Fitting a minibinder to an RNA 2',3'-cyclic phosphodiesterase

This site on the RNA 2',3'-cyclic phosphodiesterase from Methanosarcinaceae mixes two kinds of chemistry. Its helices and loops present aliphatic and aromatic side chains among acids and lysines, so a binder has to cover nonpolar surface while accommodating the charges beside it. None of the binders here has been made or assayed; all structures and binding effects are computed.

The target sequence: MSRLFIAVDLPSSIRRELIDVLSLFEGFKLKIVSPELIHITLKFLGEVSDDMVPDIASSLDGIECMPFNANIKGVGVFSNLRSPRVVWLGAEGNFKKLHEEVETSLSKLRFDKDKREFAAHATLARIKFMPKEQMKGLLYVLDKLKDVDLGEIRVDKVLLKKSTLTPDGPVYETIHEVLLGQK

The starting binder, 63 residues long: RRSIRDIAEELFEMAREIERALSSGSSSDNKEISEFSGSELAVLLRHLKAIMRKFNYDDAYDQ

Computed backbone of the complex, before any changes:
């Protein structure tokens, strides 16, 4: 069994910017994601039999989406500012089309479609509990970051990743890569 | 386009305003500060000072 997901990685230039973004949250009671682990998830597959991996990889090769430019900008929260659970970094570009192509490519393998509306983002931190005295300061920092712009990236590939949980947190391995714009 | 550097500079100015307000013992003109309690300001100030050290803005506190 392997825990699998499908994602777009961020280039090293963006990951360097993320070090600075994450430093703005230092001192708040957040579970900050390490910059090297931050990515844009297109689909979680969950626990999957290792025997299915070749079929998943082959199906993903059928994705029909042209490479596109995307802007990495904006910081916000899920669910809302009164009860924040996830701090996210926004991504603007043709991600909705790419997400739809991932879903279509895997439809024959009987993975459940995600019932939630897709919104392209990268998770920066998770919040289990925010102390009362920190909340206004957190909201102040979030407001200053709401329009931050980390720049443009080229989205030209999709990755099938395996997640392994270790005592030091998750470790990701790329097990298959799909180049966009191939016939 | 708002860079991280632009935002850090804004946070630095907020830290100066908080220190000014605390040392003078009077309310700040900044409406963002006036809505914080003293304990909330102390927590925010400590946080902002940590950010400024990462961006090497400590030297800008001279008077």
């Amino acid at each position: 069994m392997s825990r699998l997901f499908i994602a777009v990685d961020l280039p090293s230039s963006i990951r360097r910017e993320l070090i600075d973004v994450l430093s703005l949250f230092e001192g708040f009671k957040l579970k900050i994601v390490s910059p090297e682990l931050i990515h844009i998830t297109l689909k979680f597959l969950g626990e999957v039999s290792d025997d299915m991996v070749p079929d998943i990889a082959s199906s993903l090769d059928g994705i029909e989406c042209m490479p596109f430019n995307a802007n990495i900008k904006g910081v916000g929260v899920f669910s809302n500012l009164r009860s924040p659970r996830v701090v996210w970094l926004g991504a603007e570009g043709n991600f909705k089309k790419l997400h739809e192509e991932v879903e279509t490519s895997l439809s024959k393998l009987r993975f459940d479609k995600d019932k939630r509306e897709f919104a392209a983002h990268a998770t920066l931190a998770r919040i289990k509990f925010m102390p009362k005295e920190q909340m206004k300061g957190l909201l102040y920092v979030l407001d200053k970051l709401k329009d931050v712009d980390l720049g443009e990236i080229r989205v030209d590939k999709v990755l099938l990743k395996k997640s392994t949980l270790t005592p030091d947190g998750p470790v990701y391995e790329t097990i298959h890569e799909v180049l966009l714009g191939q016939k | 386009r708002r860079s991280i550097r632009d935002i850090a500079e804004e946070l630095f100015e907020m830290a100066r305003e908080i220190e000014r307000a605390l040392s003078s013992g009077s309310s700040s003109d900044n409406k963002e500060i006036s809505e914080f309690s003293g304990s909330e300001l102390a927590v925010l100030l400590r946080h902002l000072k940590a950010i400024m050290r990462k961006f090497n803005y400590d030297d800008a506190y001279d008077q």

The binder's first helix lies against the target's D20, V21, L24, Y140, K144, L145 and V148. Its second helix and the following loop reach K136 and Y140, while its third runs from E133 past F28 to D20. Each mutant is built on the best design so far, the incumbent, and compared with it.

For binding to the target, R2F with K54M is predicted to be harmful. In the binder's opening loop, R2 hydrogen-bonds to the backbones of target K144 and D149; phenylalanine gives up these bonds and rests against D147. In the third helix, methionine still touches target S23 and E26 but cannot keep lysine's salt bridge to E26. Either polar loss could be responsible.

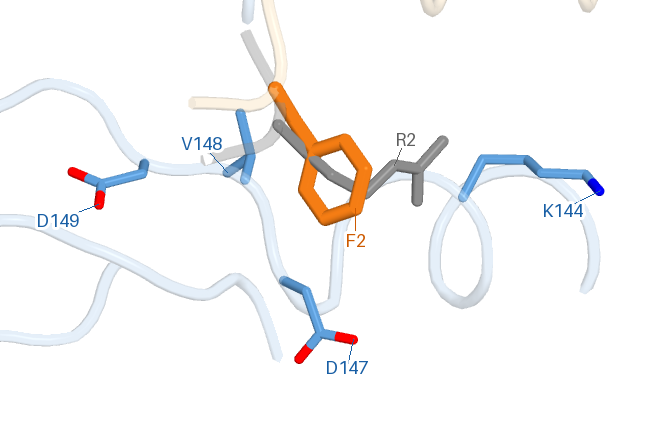
R2F near target K144, D147, V148 and D149, with the old side chain gray, the new one orange and target residues blue. In every panel, a dashed line is a polar contact in that particular model; only those that persist from model to model count as bonds in the text.

Predicted affinity after R2W, M14L, E40D and V43Q is greatly reduced. The mutant has no reliable placement on the target, so its contacts cannot explain why. In the incumbent, M14 covers target Y140, E40 pairs with K136, and V43 meets E133 and Q134; all these positions change along with the opening loop.

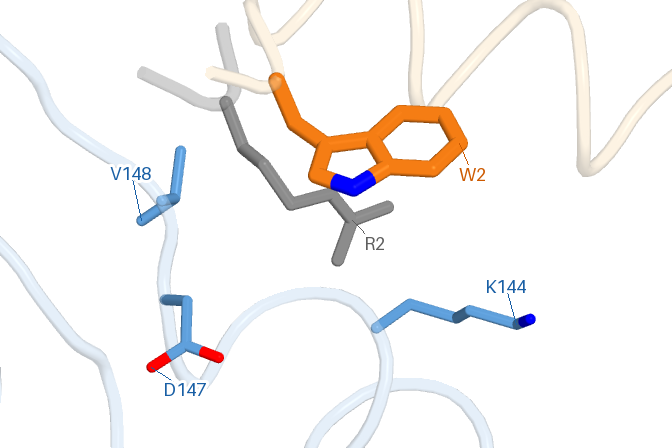
R2W beside target K144, D147 and V148.

Binding with L11Y, H47L and K54H worsens sharply in the prediction, and the binder's position becomes uncertain. Its H47 had hydrogen-bonded to the backbone of target L24 and E26 while lying against F25 and F28. Leucine's side chain cannot make such bonds, though the larger ring at 11 or the lost lysine could matter as much.

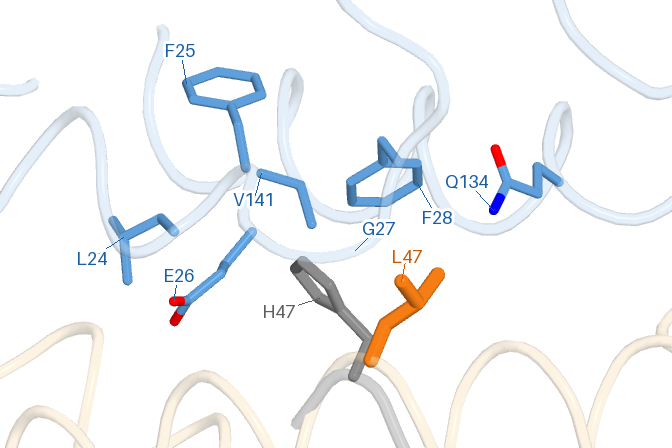
H47L with target L24, F25, E26, F28 and their neighbours.

The mutant carrying E10R and F55I, modelled with the target, appears to be a weaker binder. E10R turns a salt bridge with target K144 into a meeting of positive charges, a likely penalty. At the far end of the third helix, isoleucine loses phenylalanine's contact with target D20 and only grazes S23 and L24.

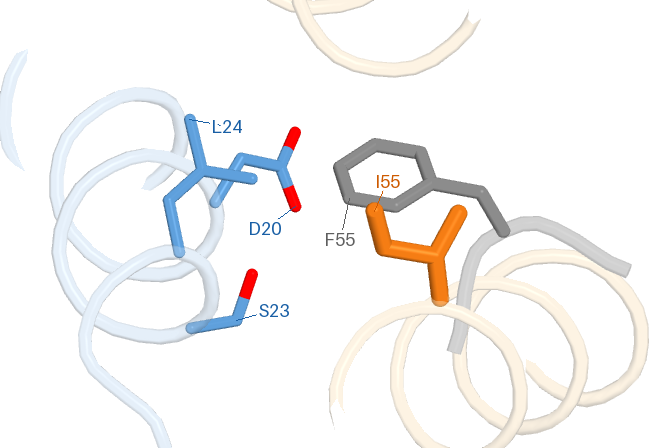
F55I near target D20, S23 and L24.

Relative to the incumbent, R2V with L44F makes a better predicted binder. Where L44 only brushed target G137, phenylalanine reaches F28, G137, Y140 and V141. Glycine has no side chain, which plausibly leaves room for a ring on this helix face. V2 loses the bond to target K144 but nestles against D147 and V148 and, unlike F2, keeps the backbone bond to D149. Both edits carry forward, their separate shares unknown.

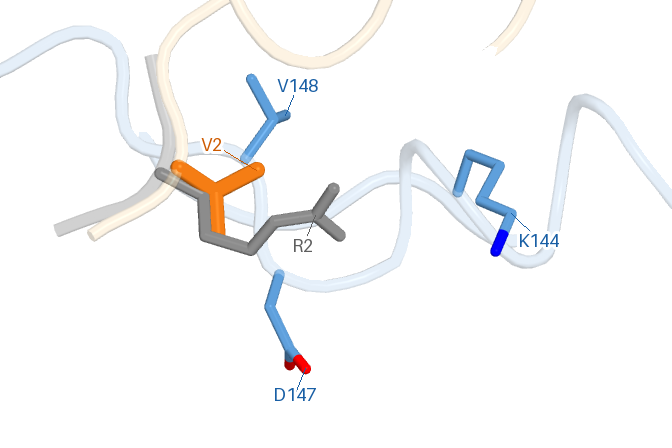
R2V alongside target K144, D147 and V148.

Computed affinity following I4Y, F36D, I51Y and K54S turns out much lower, with no dependable binding arrangement. I4 had occupied a patch formed by target D20, V21, V148 and L150, and I51 had covered L24. Tyrosines may crowd these places, but the mutant also discards the ring beside target K136 and the salt bridge to E26.

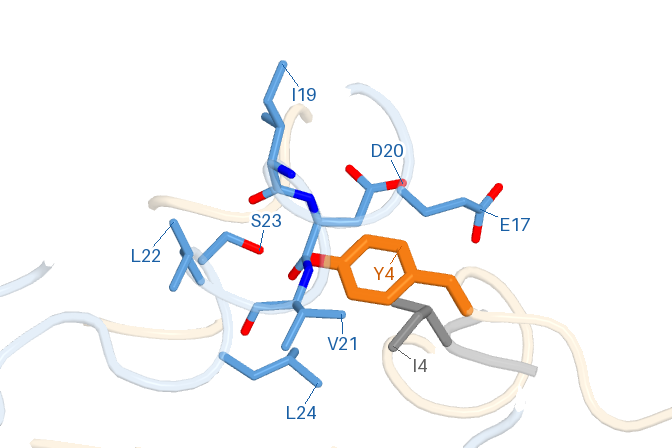
I4Y near target D20, V21 and L24, with the mutant laid onto the earlier design's pose.

The combination of I4L, I7V, V43F and F55H is predicted to benefit binding. F43 trades valine's contact with target E133 for F28 and Q134, bringing aromatic rings together. H55 adds a hydrogen bond to the hydroxyl of target S23. L4 stays against D20, V21 and V148, while the smaller V7 retains K144 and L145 but releases L24 and V148. The new ring and bond are plausible sources of the gain, though neither is isolated. This mutant becomes the incumbent.

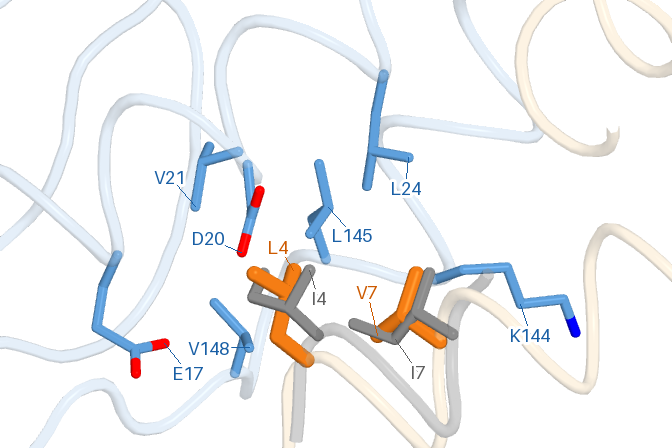
I4L and I7V among target D20, V21, L24, K144, L145 and V148.

After E32D, F36Y, F43L and F44L, modelled affinity falls steeply. L43 meets target E133 in place of F28 and Q134, and L44 keeps Y140 but loses G137 and V141. Leucine seems unable to cover what the rings did. The shorter D32 also draws back from target Y140, and Y36 retains K136 without G137.

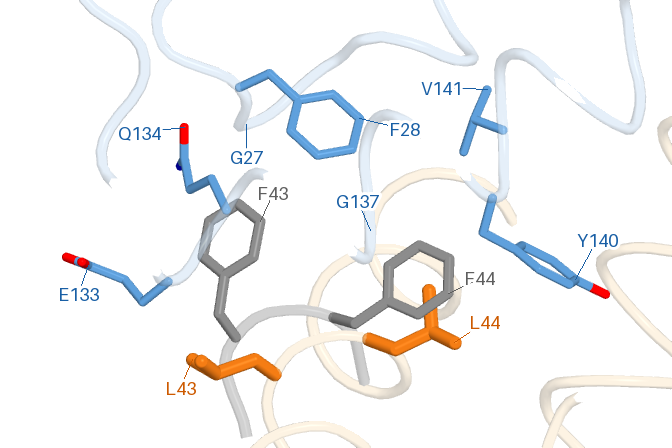
F44L and F43L facing target F28, E133, Q134, G137, Y140 and V141.

With E10S, F43I and F44M, predicted binding worsens greatly. I43 likewise leaves target F28 for E133, and methionine reaches G137 and Y140 but misses V141. S10 cannot form a salt bridge with target K144, although the binder's E32 picks one up. Nonpolar character alone may be insufficient at 43 and 44.

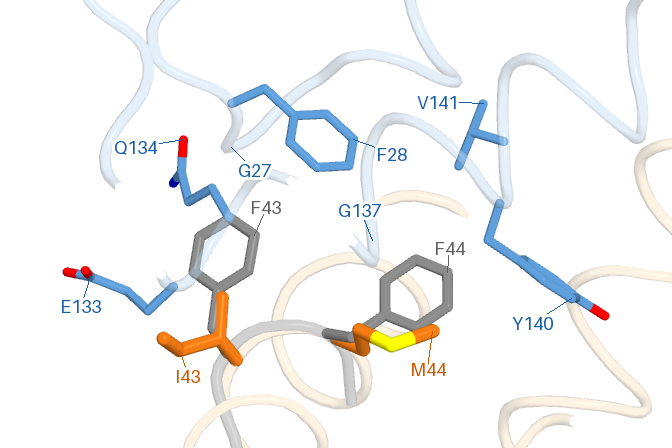
F44M and F43I opposite target F28, E133, G137, Y140 and V141.

Modelled with the target, the E10D, L11F, F36T and F43M mutant looks far weaker. It settles nowhere convincingly, leaving the cause open. The edits shorten the acid that pairs with target K144, enlarge the side chain between L24 and Y140, and remove the rings beside K136 and F28.

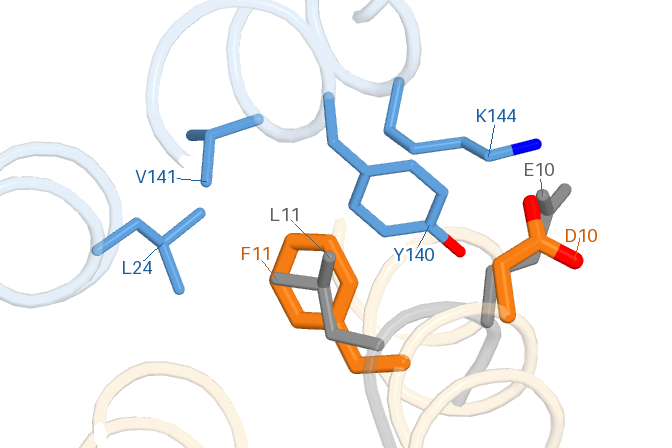
L11F and E10D near target L24, Y140, V141 and K144.

Compared with the incumbent, L4K with K54S gives a much poorer predicted binder. K4 forms salt bridges with target E17 and D20 but abandons V21 and V148. S54 loses both the E26 salt bridge and the S23 contact. The new charge pairs evidently do not cover these losses, perhaps because exposed ion pairs gain little over being solvated by water.

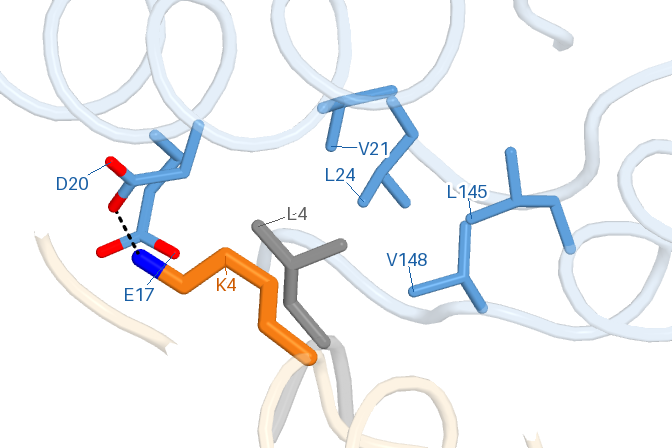
L4K with target E17, D20, V21 and V148.

Expected affinity following L4F, V7W and F36T is far lower, and no trustworthy complex emerges. Large rings replace compact first-helix side chains that sat against target V21, V148, K144 and L145. Crowding is a reasonable guess, although threonine also replaces the ring beside target K136 and G137.

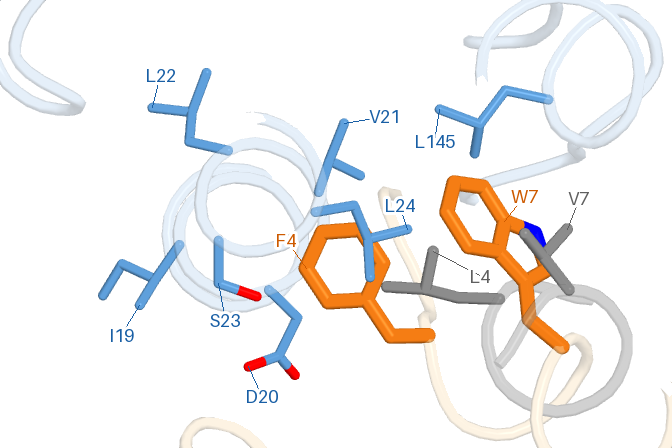
L4F and V7W near target V21, L24 and L145, with the mutant laid onto the earlier design's pose.

Together, E32L, F36M, F43R and K54H are predicted to be very harmful to binding. The binder shifts. R43 leaves target F28 and Q134 and only skims E26, L32 leaves Y140, and M36 finds no lasting partner. H54 hydrogen-bonds to target D20 instead of pairing with E26. The binder's unedited E35 and E40 also lose contacts with target K136, so the disruption extends beyond the edits.

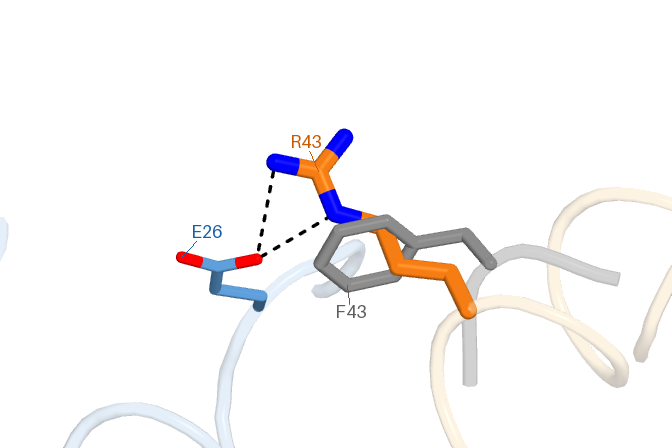
F43R near target E26, with the old binder laid onto the new pose.

Affinity after L4F, E40N and H47D is computed to be much reduced, and the binder moves here too. D47 loses histidine's bonds to the target backbone and puts a negative charge near E26, while neutral N40 gives up the K136 salt bridge. F4 does find room against target D20, V21, L24 and L145 in this arrangement, so the polar edits are the more obvious suspects.

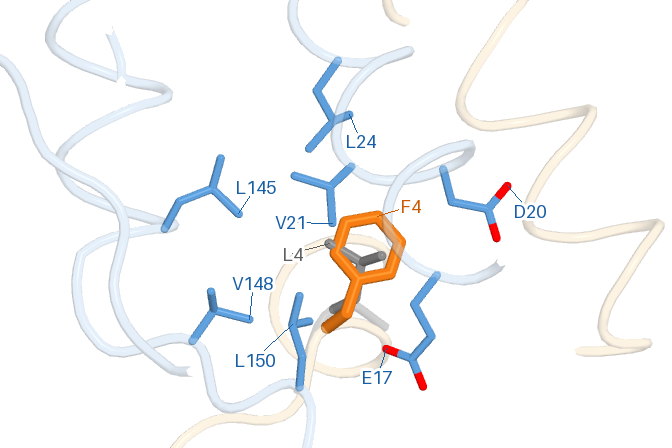
L4F among target D20, V21, L24, L145 and V148.

Binding with S3E, F36A, E40L and F43Y deteriorates badly in the model. A36 and L40 both lose target K136, and the binder slides, with Y43 meeting E26 instead of F28 and Q134. E3, like serine, scarcely engages the target. Losing the hold on K136 may explain the movement, so tyrosine cannot be judged separately.

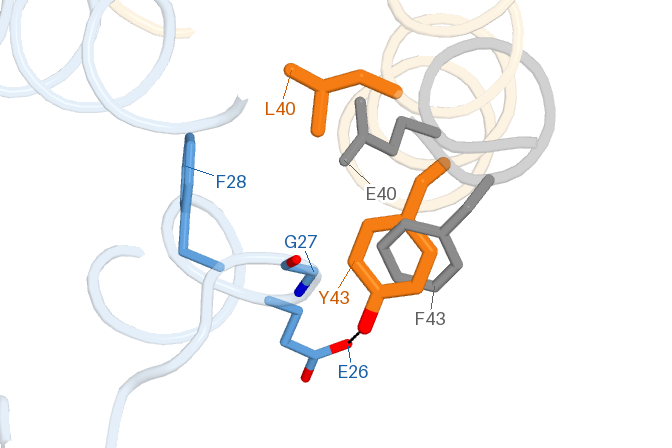
F43Y and E40L beside target E26, G27 and F28, with the old binder laid onto the new pose.

The A8I, F36M and S39A mutant appears in the model to be a stronger binder. A8 had no persistent contact, whereas isoleucine extends from the first helix to target L24, plausibly burying more nonpolar surface. M36 keeps target K136 but loses G137, and A39 remains at the fringe of E133, as serine was. F36M also appeared in a much weaker mutant, so its own value is unclear. All three edits pass into the new incumbent.

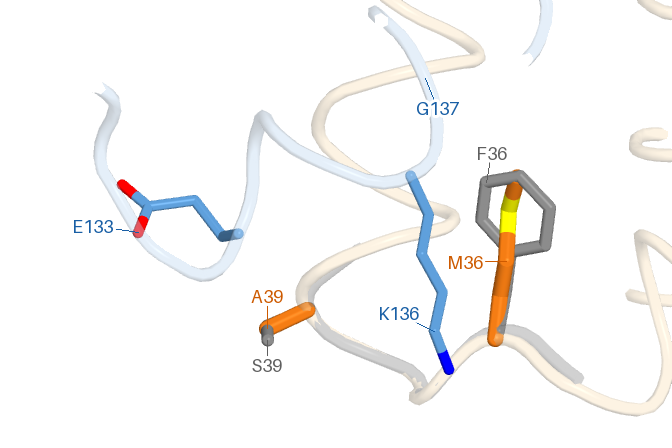
F36M and S39A near target E133, K136 and G137.

Against that incumbent, E35Q, E40D, F44I and H47N yield a far poorer predicted binder. I44 leaves target G137, Y140 and V141 for K136. N47 touches F28 but loses the bonds to the L24 and E26 backbone, and Q35 loses the backbone hydrogen bond to K136. D40 preserves its salt bridge, which points suspicion toward the other edits.

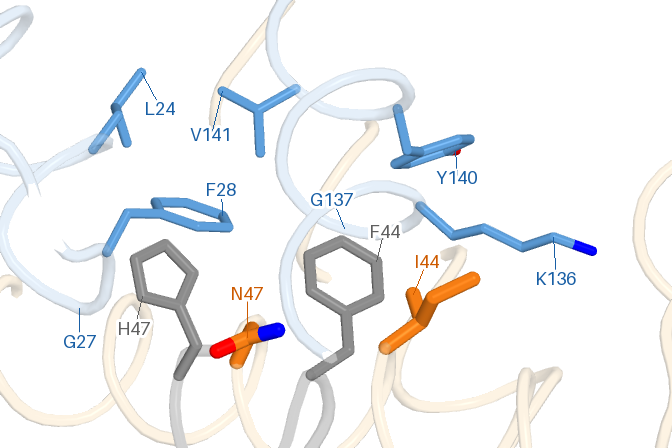
H47N and F44I with target L24, F28, K136, G137, Y140 and V141.

The best design overall carries R2V, I4L, I7V, A8I, F36M, S39A, V43F, L44F and F55H. It is predicted to bind far better than the start, and its interface is modelled with confidence.

Its sequence: RVSLRDVIEELFEMAREIERALSSGSSSDNKEISEMSGAELAFFLRHLKAIMRKHNYDDAYDQ

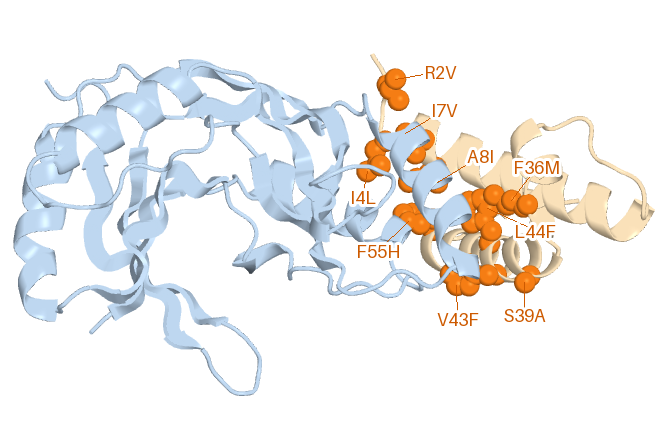
The whole final complex, with the target pale blue, the binder pale orange and side chains that differ from the start as orange spheres.

The predictions favor a nonpolar centre with well-placed polar contacts around it, although edits always came in groups and each preference is an inference. On the binder's third helix, they favor phenylalanine at 44 over target G137, Y140 and V141, and at 43 beside F28 and Q134. On the first helix, they favor aliphatic side chains: leucine at 4 against target V21 and V148, valine at 7 against K144 and L145, and I8 and L11 joining the third helix's I51 around L24. The binder's L11 and M14 also cover target Y140.

Among polar contacts, the predictions favor H47 bonding to the target backbone at L24 and E26, H55 bonding to S23, and salt bridges from the binder's E10, E40 and K54 to target K144, K136 and E26 respectively. The best design also keeps backbone hydrogen bonds at 2 and 35, to target D149 and K136, and a nonpolar residue at 36 against K136. The predictions argue against aromatic rings at 4, 7 and 11, aliphatic replacements for the phenylalanines at 43 and 44, like charges beside target K144 or E26, and trading nonpolar contact for new salt bridges at the rim.